# Mutating a nanobody against an ALFIN-LIKE protein

The surface this nanobody covers combines helices, strands and connecting loops, with charged and oily side chains close together. It belongs to the PHD finger protein ALFIN-LIKE of flowering plants, and the sequence used may be a single domain.

Target sequence: MASVSSSPRTVEEIFKDYSSRRGGIVRALTDDVDEFYGLCDPEKDNLCLYGHSNETWEVSLPAEEVPPELPEPALGINFARDGMTRSDWLSLIAVHSDCWLLSVAFYLGGISFLGHAFSDCF

Starting nanobody: QVQLVESGGGLVQAGGSLRLACIASGRPDTIYATAWFRQAPGKEREFVAAINLINDSTYYGESVKGRFTISRDNAKNTVYLQMNRLKPEDTAVYFCAATRPGGGSYDDPDQYKFWGQGTQVTVSS

In silico complex, binder last:
Amino acid sequence: MASVSSSPRTVEEIFKDYSSRRGGIVRALTDDVDEFYGLCDPEKDNLCLYGHSNETWEVSLPAEEVPPELPEPALGINFARDGMTRSDWLSLIAVHSDCWLLSVAFYLGGISFLGHAFSDCF
Amino acid sequence: QVQLVESGGGLVQAGGSLRLACIASGRPDTIYATAWFRQAPGKEREFVAAINLINDSTYYGESVKGRFTISRDNAKNTVYLQMNRLKPEDTAVYFCAATRPGGGSYDDPDQYKFWGQGTQVTVSS
């Protein structure tokens, strides 16, 4: 991680990144919710919901072979899907996603100032 | 890794039909959408059709709407493009592309992670 400390971001850049990723997640949980719900098959392995910095979203397996560039979101969101109402499940995912969005913002802020991550507290 | 292989291209007379296939291998369980693009010589790559593999929604470029149909066969990990009433202007290399993140445009080639090598379709007058 020797080069990480040399990639500073301003507060404005971190906020824009946060807002864009949140926009993607909000689309998954609202306008695209039927697609999101269907992707989160309880019979599949650990699935995660990501928001991307271009206002899109993605459901995928967590990264395993390369160090992740960012903190990982909540694992296995699909396992609880059919064990609760759709509304309760979506609310749970929204809470997990809010936590993940903050962890990414802190991680990017840590890289900018200290080159350290405060990821395990979030 | 996902690998995509196109087949079914060839020479056909105007008014004829062809069916293209896009066969996915490697990690087909990671493909959520498949699209067809085409590129004629000297032109930019053009969106043809896309299918969302979760809900079966389909999308078509204006120049092919009503003539082309995109469909899939889950058992074979294959997406098809049925091309009817072909015109000489449909002549192009046809590419399949896969994995579009949610919220992105189906007609934007930059939204697709994996691409086949393409199959030539030639429509003679």

Residues are numbered sequentially along each chain, not by an antibody scheme. All structures and shifts in binding here came from computation, not experiment. Each candidate was compared with the template, the best design up to that point. The starting nanobody could not be placed reliably on the target.

1. The first candidate changed glycine 102 to isoleucine in the nanobody's CDR3 loop, where no contacts could yet be assigned. Predicted affinity fell. The variant's position was also uncertain, leaving no structural explanation.

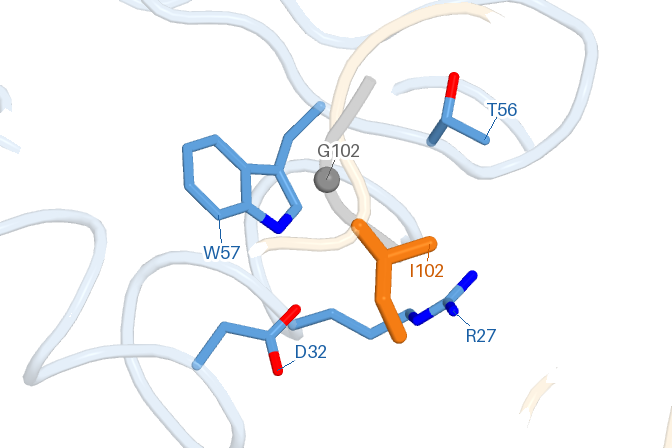
Glycine 102 to isoleucine near target Arg27, Asp32, Thr56 and Trp57, with the old side chain gray, the new one orange and target residues blue. Throughout, dashed lines are the polar contacts of just the one model drawn; a bond that most other predictions lack is treated as absent in the text.

2. Next door, glycine 103 to serine added a small polar side chain at another position without known partners. This was predicted to be harmful. The binding mode stayed unresolved, so the starting template was kept.

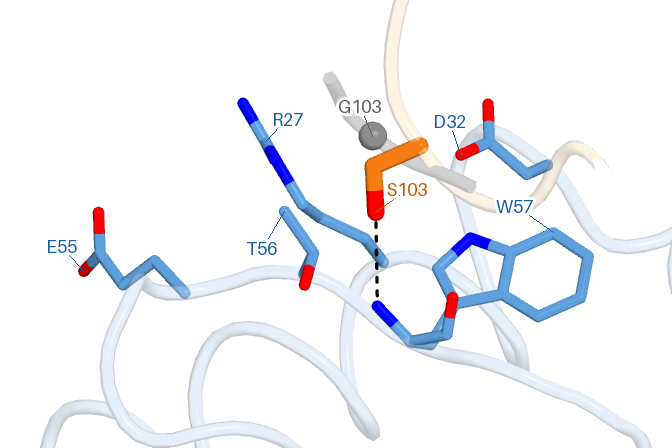
Glycine 103 to serine, with target Arg27, Asp32, Thr56 and Trp57.

3. Glycine 103 to lysine put a long, positively charged side chain in the same place. Predicted affinity dropped, again without a dependable pose. Since two very different replacements both lost, the loop may need glycine's flexibility here.

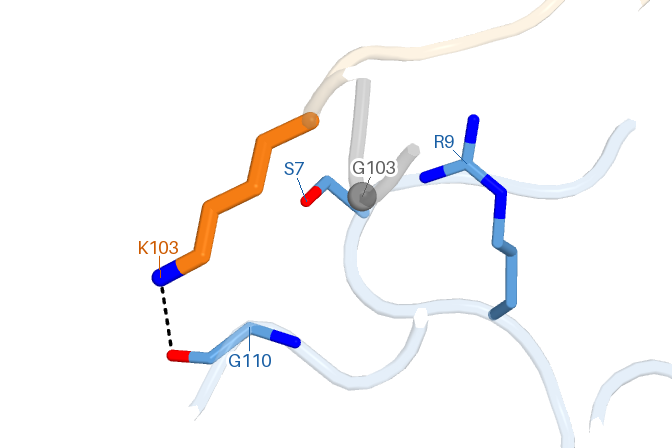
Glycine 103 to lysine near target Ser7, Arg9 and Gly110, with the old binder laid onto the new pose.

4. In CDR1, tyrosine 32 to tryptophan enlarged an aromatic residue whose contacts were still unknown. The mutation was predicted to be harmful, and the model remained too uncertain to say why.

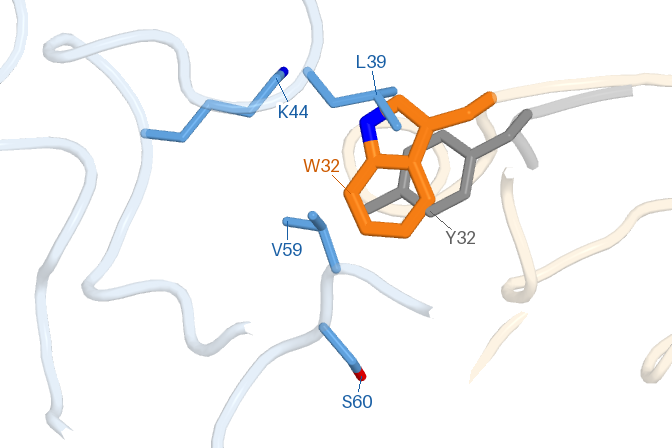
Tyrosine 32 to tryptophan, with target Leu39, Lys44, Val59 and Ser60.

5. Glycine 102 to methionine offered a flexible, oily side chain at a CDR3 position with no established contacts. Predicted affinity declined. As with isoleucine, no trustworthy complex emerged.

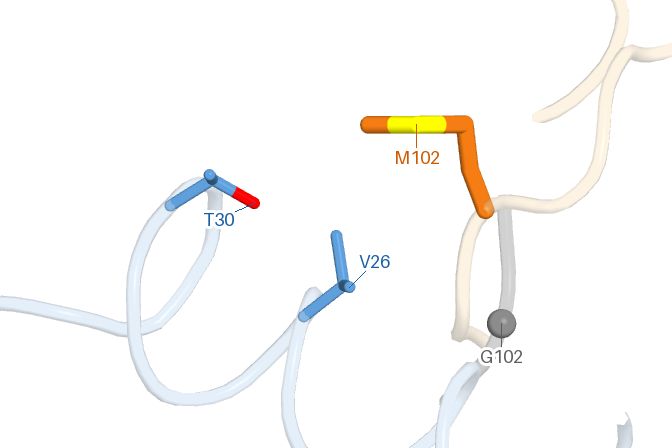
Glycine 102 to methionine near target Val26 and Thr30, with the old binder laid onto the new pose.

6. Proline 101 to tyrosine replaced a rigid CDR3 residue that had no assignable partners. Predicted affinity rose, and this candidate became the template. The nanobody now had a credible pose, with Tyr101 against the target's His52, Thr56 and Glu58. Removing proline may have let the loop settle beside these strands, while the longer side chain supplied packing.

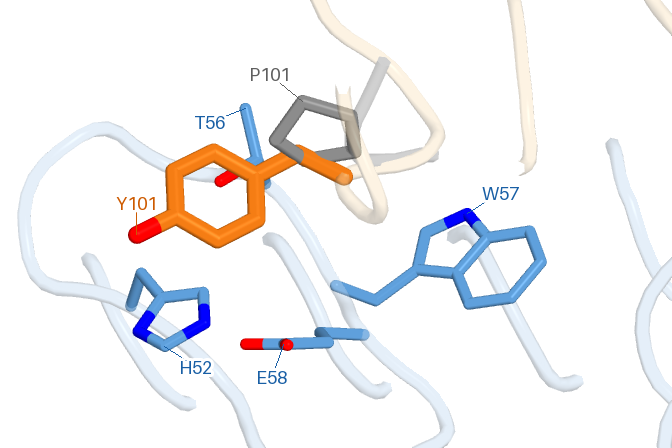
Proline 101 to tyrosine, with target His52, Thr56, Trp57 and Glu58.

7. In the new template, the nanobody's Gly103 made a backbone hydrogen bond to the target's Arg27. Mutating glycine 103 to proline was predicted to be very harmful. The pose became unreliable, perhaps because proline forbids many of the backbone shapes that glycine allows.

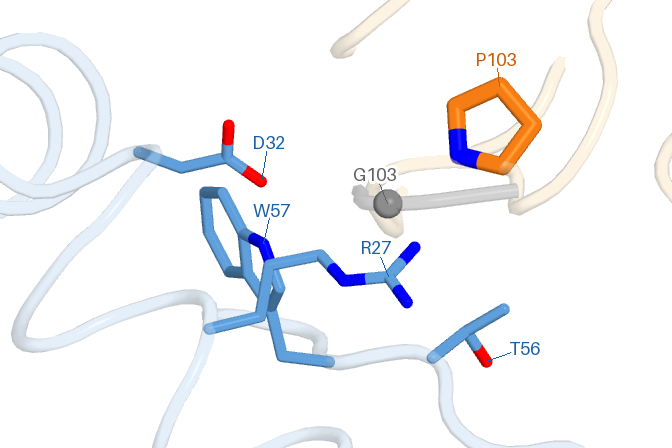
Glycine 103 to proline near target Arg27, Asp32, Thr56 and Trp57, with the variant laid onto the earlier pose.

8. Glycine 102 to leucine altered a residue whose backbone was hydrogen bonded to the backbone of the target's Trp57. Predicted affinity fell steeply, and the nanobody no longer docked convincingly. Two backbones this close probably leave little room for a bulky side chain.

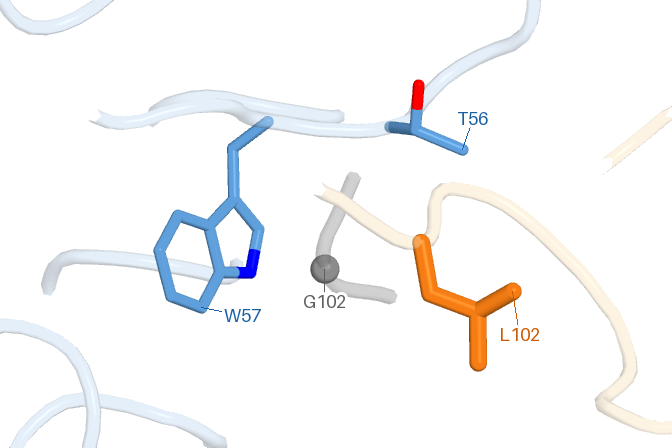
Glycine 102 to leucine near target Thr56 and Trp57, with the variant laid onto the earlier pose.

9. In CDR2, the nanobody's Asn52 formed a hydrogen bond with the target's helical Glu35. Asparagine 52 to leucine brought a large fall in predicted affinity, and no clear pose survived. Leucine is similar in size but cannot donate that bond, so it probably left the acid short of a partner.

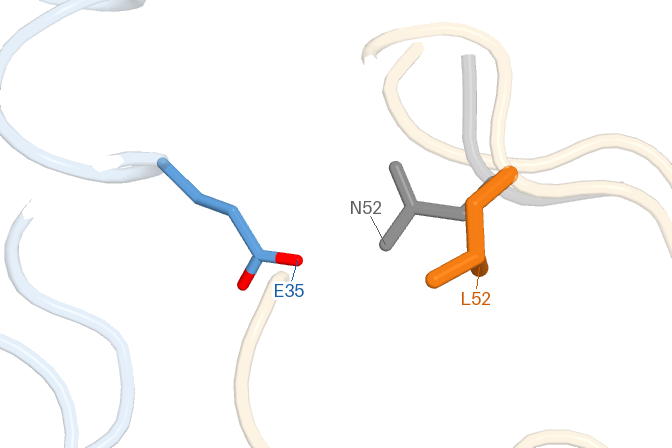
Asparagine 52 to leucine, with target Glu35.

10. Tyrosine 32 to leucine changed a CDR1 residue that hydrogen bonded to the target's Glu35 and lay against both Glu35 and Trp57. Predicted affinity rose sharply, making this the template. The pose shifted, and Leu32 still touched both residues, although the tyrosine's hydrogen bond was gone, as was one from the nanobody's Asn55 to Glu35. A compact, branched, nonpolar side chain apparently fitted between helix and strand well enough to outweigh those losses.

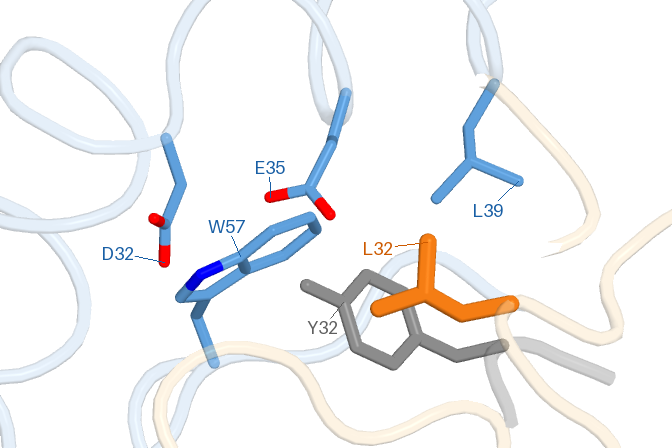
Tyrosine 32 to leucine, with target Asp32, Glu35, Leu39 and Trp57.

11. Aspartate 29 to glutamate lengthened a CDR1 acid that rested against the target's Lys44. This was predicted to be harmful, and the template kept aspartate. In a shifted pose, Glu29 traded that contact for a backbone hydrogen bond to the target's Asn54, while the nanobody's Tyr106 gained a hydrogen bond to the target's Glu58. The new bonds may not have repaid the loss of a positively charged neighbor.

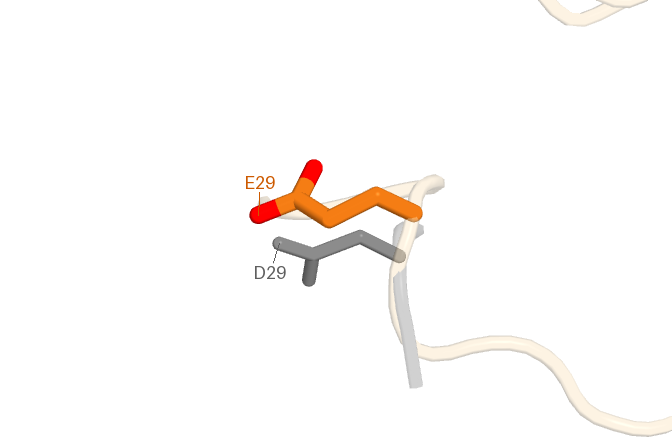
Aspartate 29 to glutamate, with the old binder laid onto the new pose and no target residue close enough to draw.

12. Glycine 102 to leucine was then tried on the Leu32 template, where the glycine still paired its backbone with the target's Trp57. Predicted affinity plunged, and confidence in the pose went with it. The CDR1 mutation had apparently opened no extra space here.

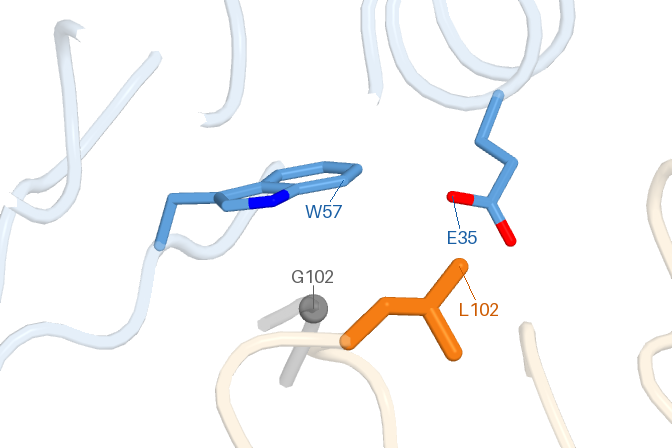
Glycine 102 to leucine near target Glu35 and Trp57, with the variant laid onto the earlier pose.

13. The nanobody's Leu32 sat against the target's Glu35 and Trp57. Leucine 32 to methionine, a swap between oily residues, was predicted to be strongly harmful. Methionine touched the same partners, so the contacts do not explain the loss. Its unbranched, more flexible chain may have filled the space less snugly.

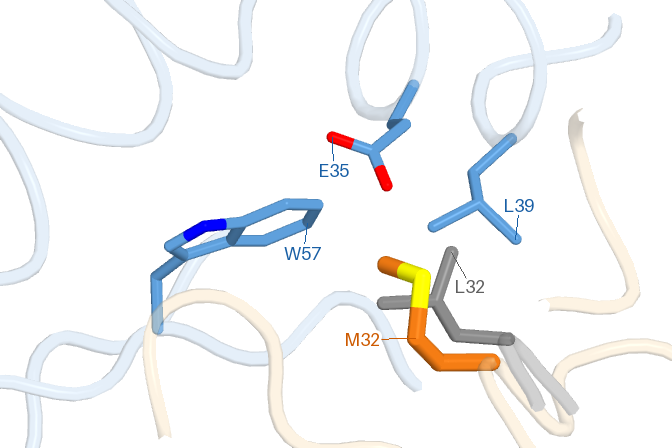
Leucine 32 to methionine, with target Glu35, Leu39 and Trp57.

14. Tyrosine 101 to leucine removed a CDR3 ring that by then touched the target's His52 and Glu58. The mutation was predicted to be helpful and was carried forward. Leu101 kept only the Glu58 contact, but the nanobody's Thr30 gained a hydrogen bond to the backbone of the target's Val59. The smaller side chain may have let CDR1 sit closer to the strand.

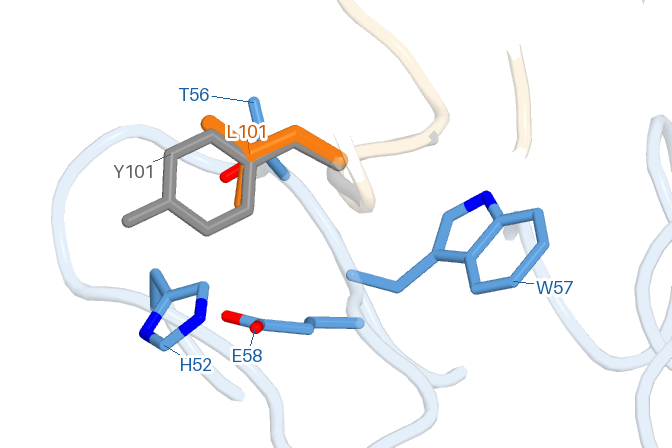
Tyrosine 101 to leucine, with target His52, Thr56, Trp57 and Glu58.

15. In this template, the nanobody's Leu32 reached the target's Leu39 as well as Glu35 and Trp57. With leucine 32 to asparagine, predicted affinity fell heavily and the pose became doubtful. Asparagine has roughly leucine's shape, but its polar amide was probably a poor match for the oily Leu39 and Trp57.

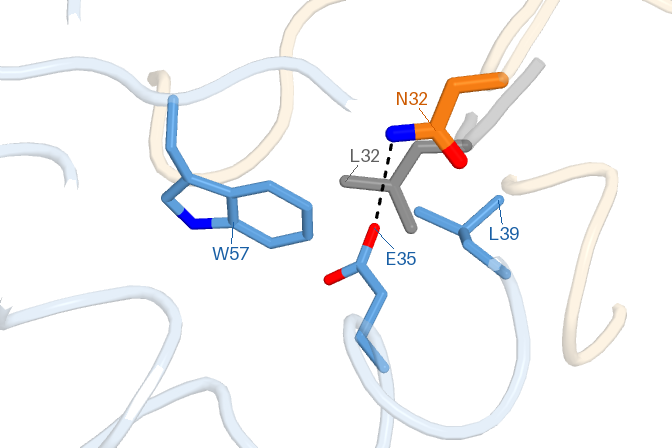
Leucine 32 to asparagine, with target Glu35, Leu39 and Trp57.

16. Glycine 102 to tyrosine placed an aromatic ring on the residue that shared a backbone hydrogen bond with the target's Trp57. It was predicted to be severely harmful. No reliable pose remained, consistent with the crowding inferred for leucine.

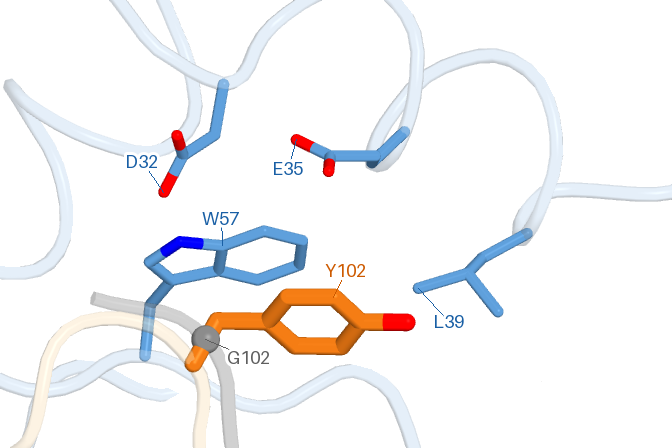
Glycine 102 to tyrosine, with target Asp32, Glu35, Leu39 and Trp57.

17. Isoleucine 54 to valine shortened a CDR2 side chain lying on the target's helix at Glu35, Gly38 and Leu39. This was predicted to be harmless but offered no clear gain, so isoleucine stayed. Val54 retained Glu35 and Leu39, suggesting that the lost touch on Gly38 mattered little.

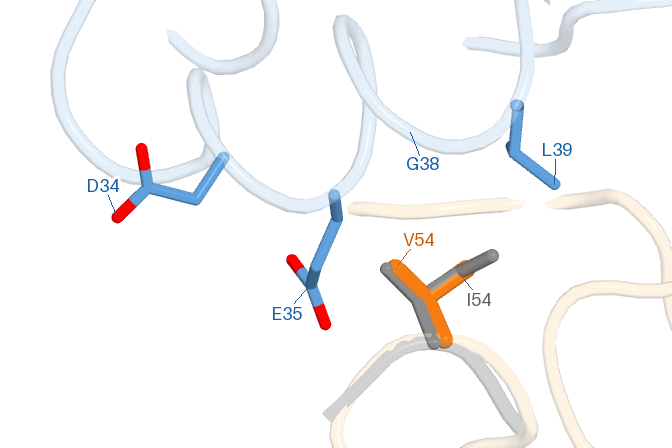
Isoleucine 54 to valine, with target Asp34, Glu35, Gly38 and Leu39.

The best design was candidate 14, which differed from the start by tyrosine 32 to leucine and proline 101 to leucine. Its predicted affinity was far higher, and its interface was modelled with confidence.

Final nanobody: QVQLVESGGGLVQAGGSLRLACIASGRPDTILATAWFRQAPGKEREFVAAINLINDSTYYGESVKGRFTISRDNAKNTVYLQMNRLKPEDTAVYFCAATRLGGGSYDDPDQYKFWGQGTQVTVSS

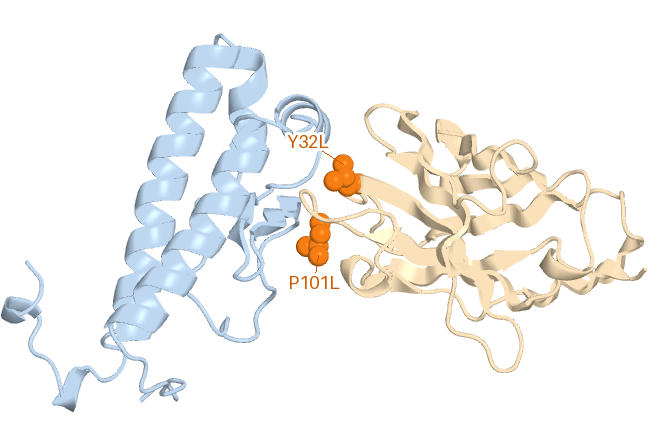
The whole final complex, with the target pale blue, the nanobody pale orange and the side chains that differ from the start as orange spheres.

For this target, the predictions favored a binder that bridged the helix carrying Glu35 and Leu39 and the strand from Trp57 to Val59. On the helix side, they favored leucine at nanobody position 32, a hydrogen bond donor such as Asn52 for the target's Glu35, and a branched, oily residue at 54, either isoleucine or valine.

Along the strand, the nanobody's Gly102 and Thr30 hydrogen bonded to the target's backbone, while its Arg100 and Leu101 rested on the target's Glu58. At 101, leucine was preferred to tyrosine, and tyrosine to proline. Beside the target's Lys44, the short Asp29 was preferred to glutamate.

The predictions argued against bulk at nanobody position 102, replacing glycine at 103, an oily substitute for Asn52, and aromatic, polar or unbranched residues at 32. They did not reward hydrogen bonds for their own sake, since the large gain at position 32 came while giving some up.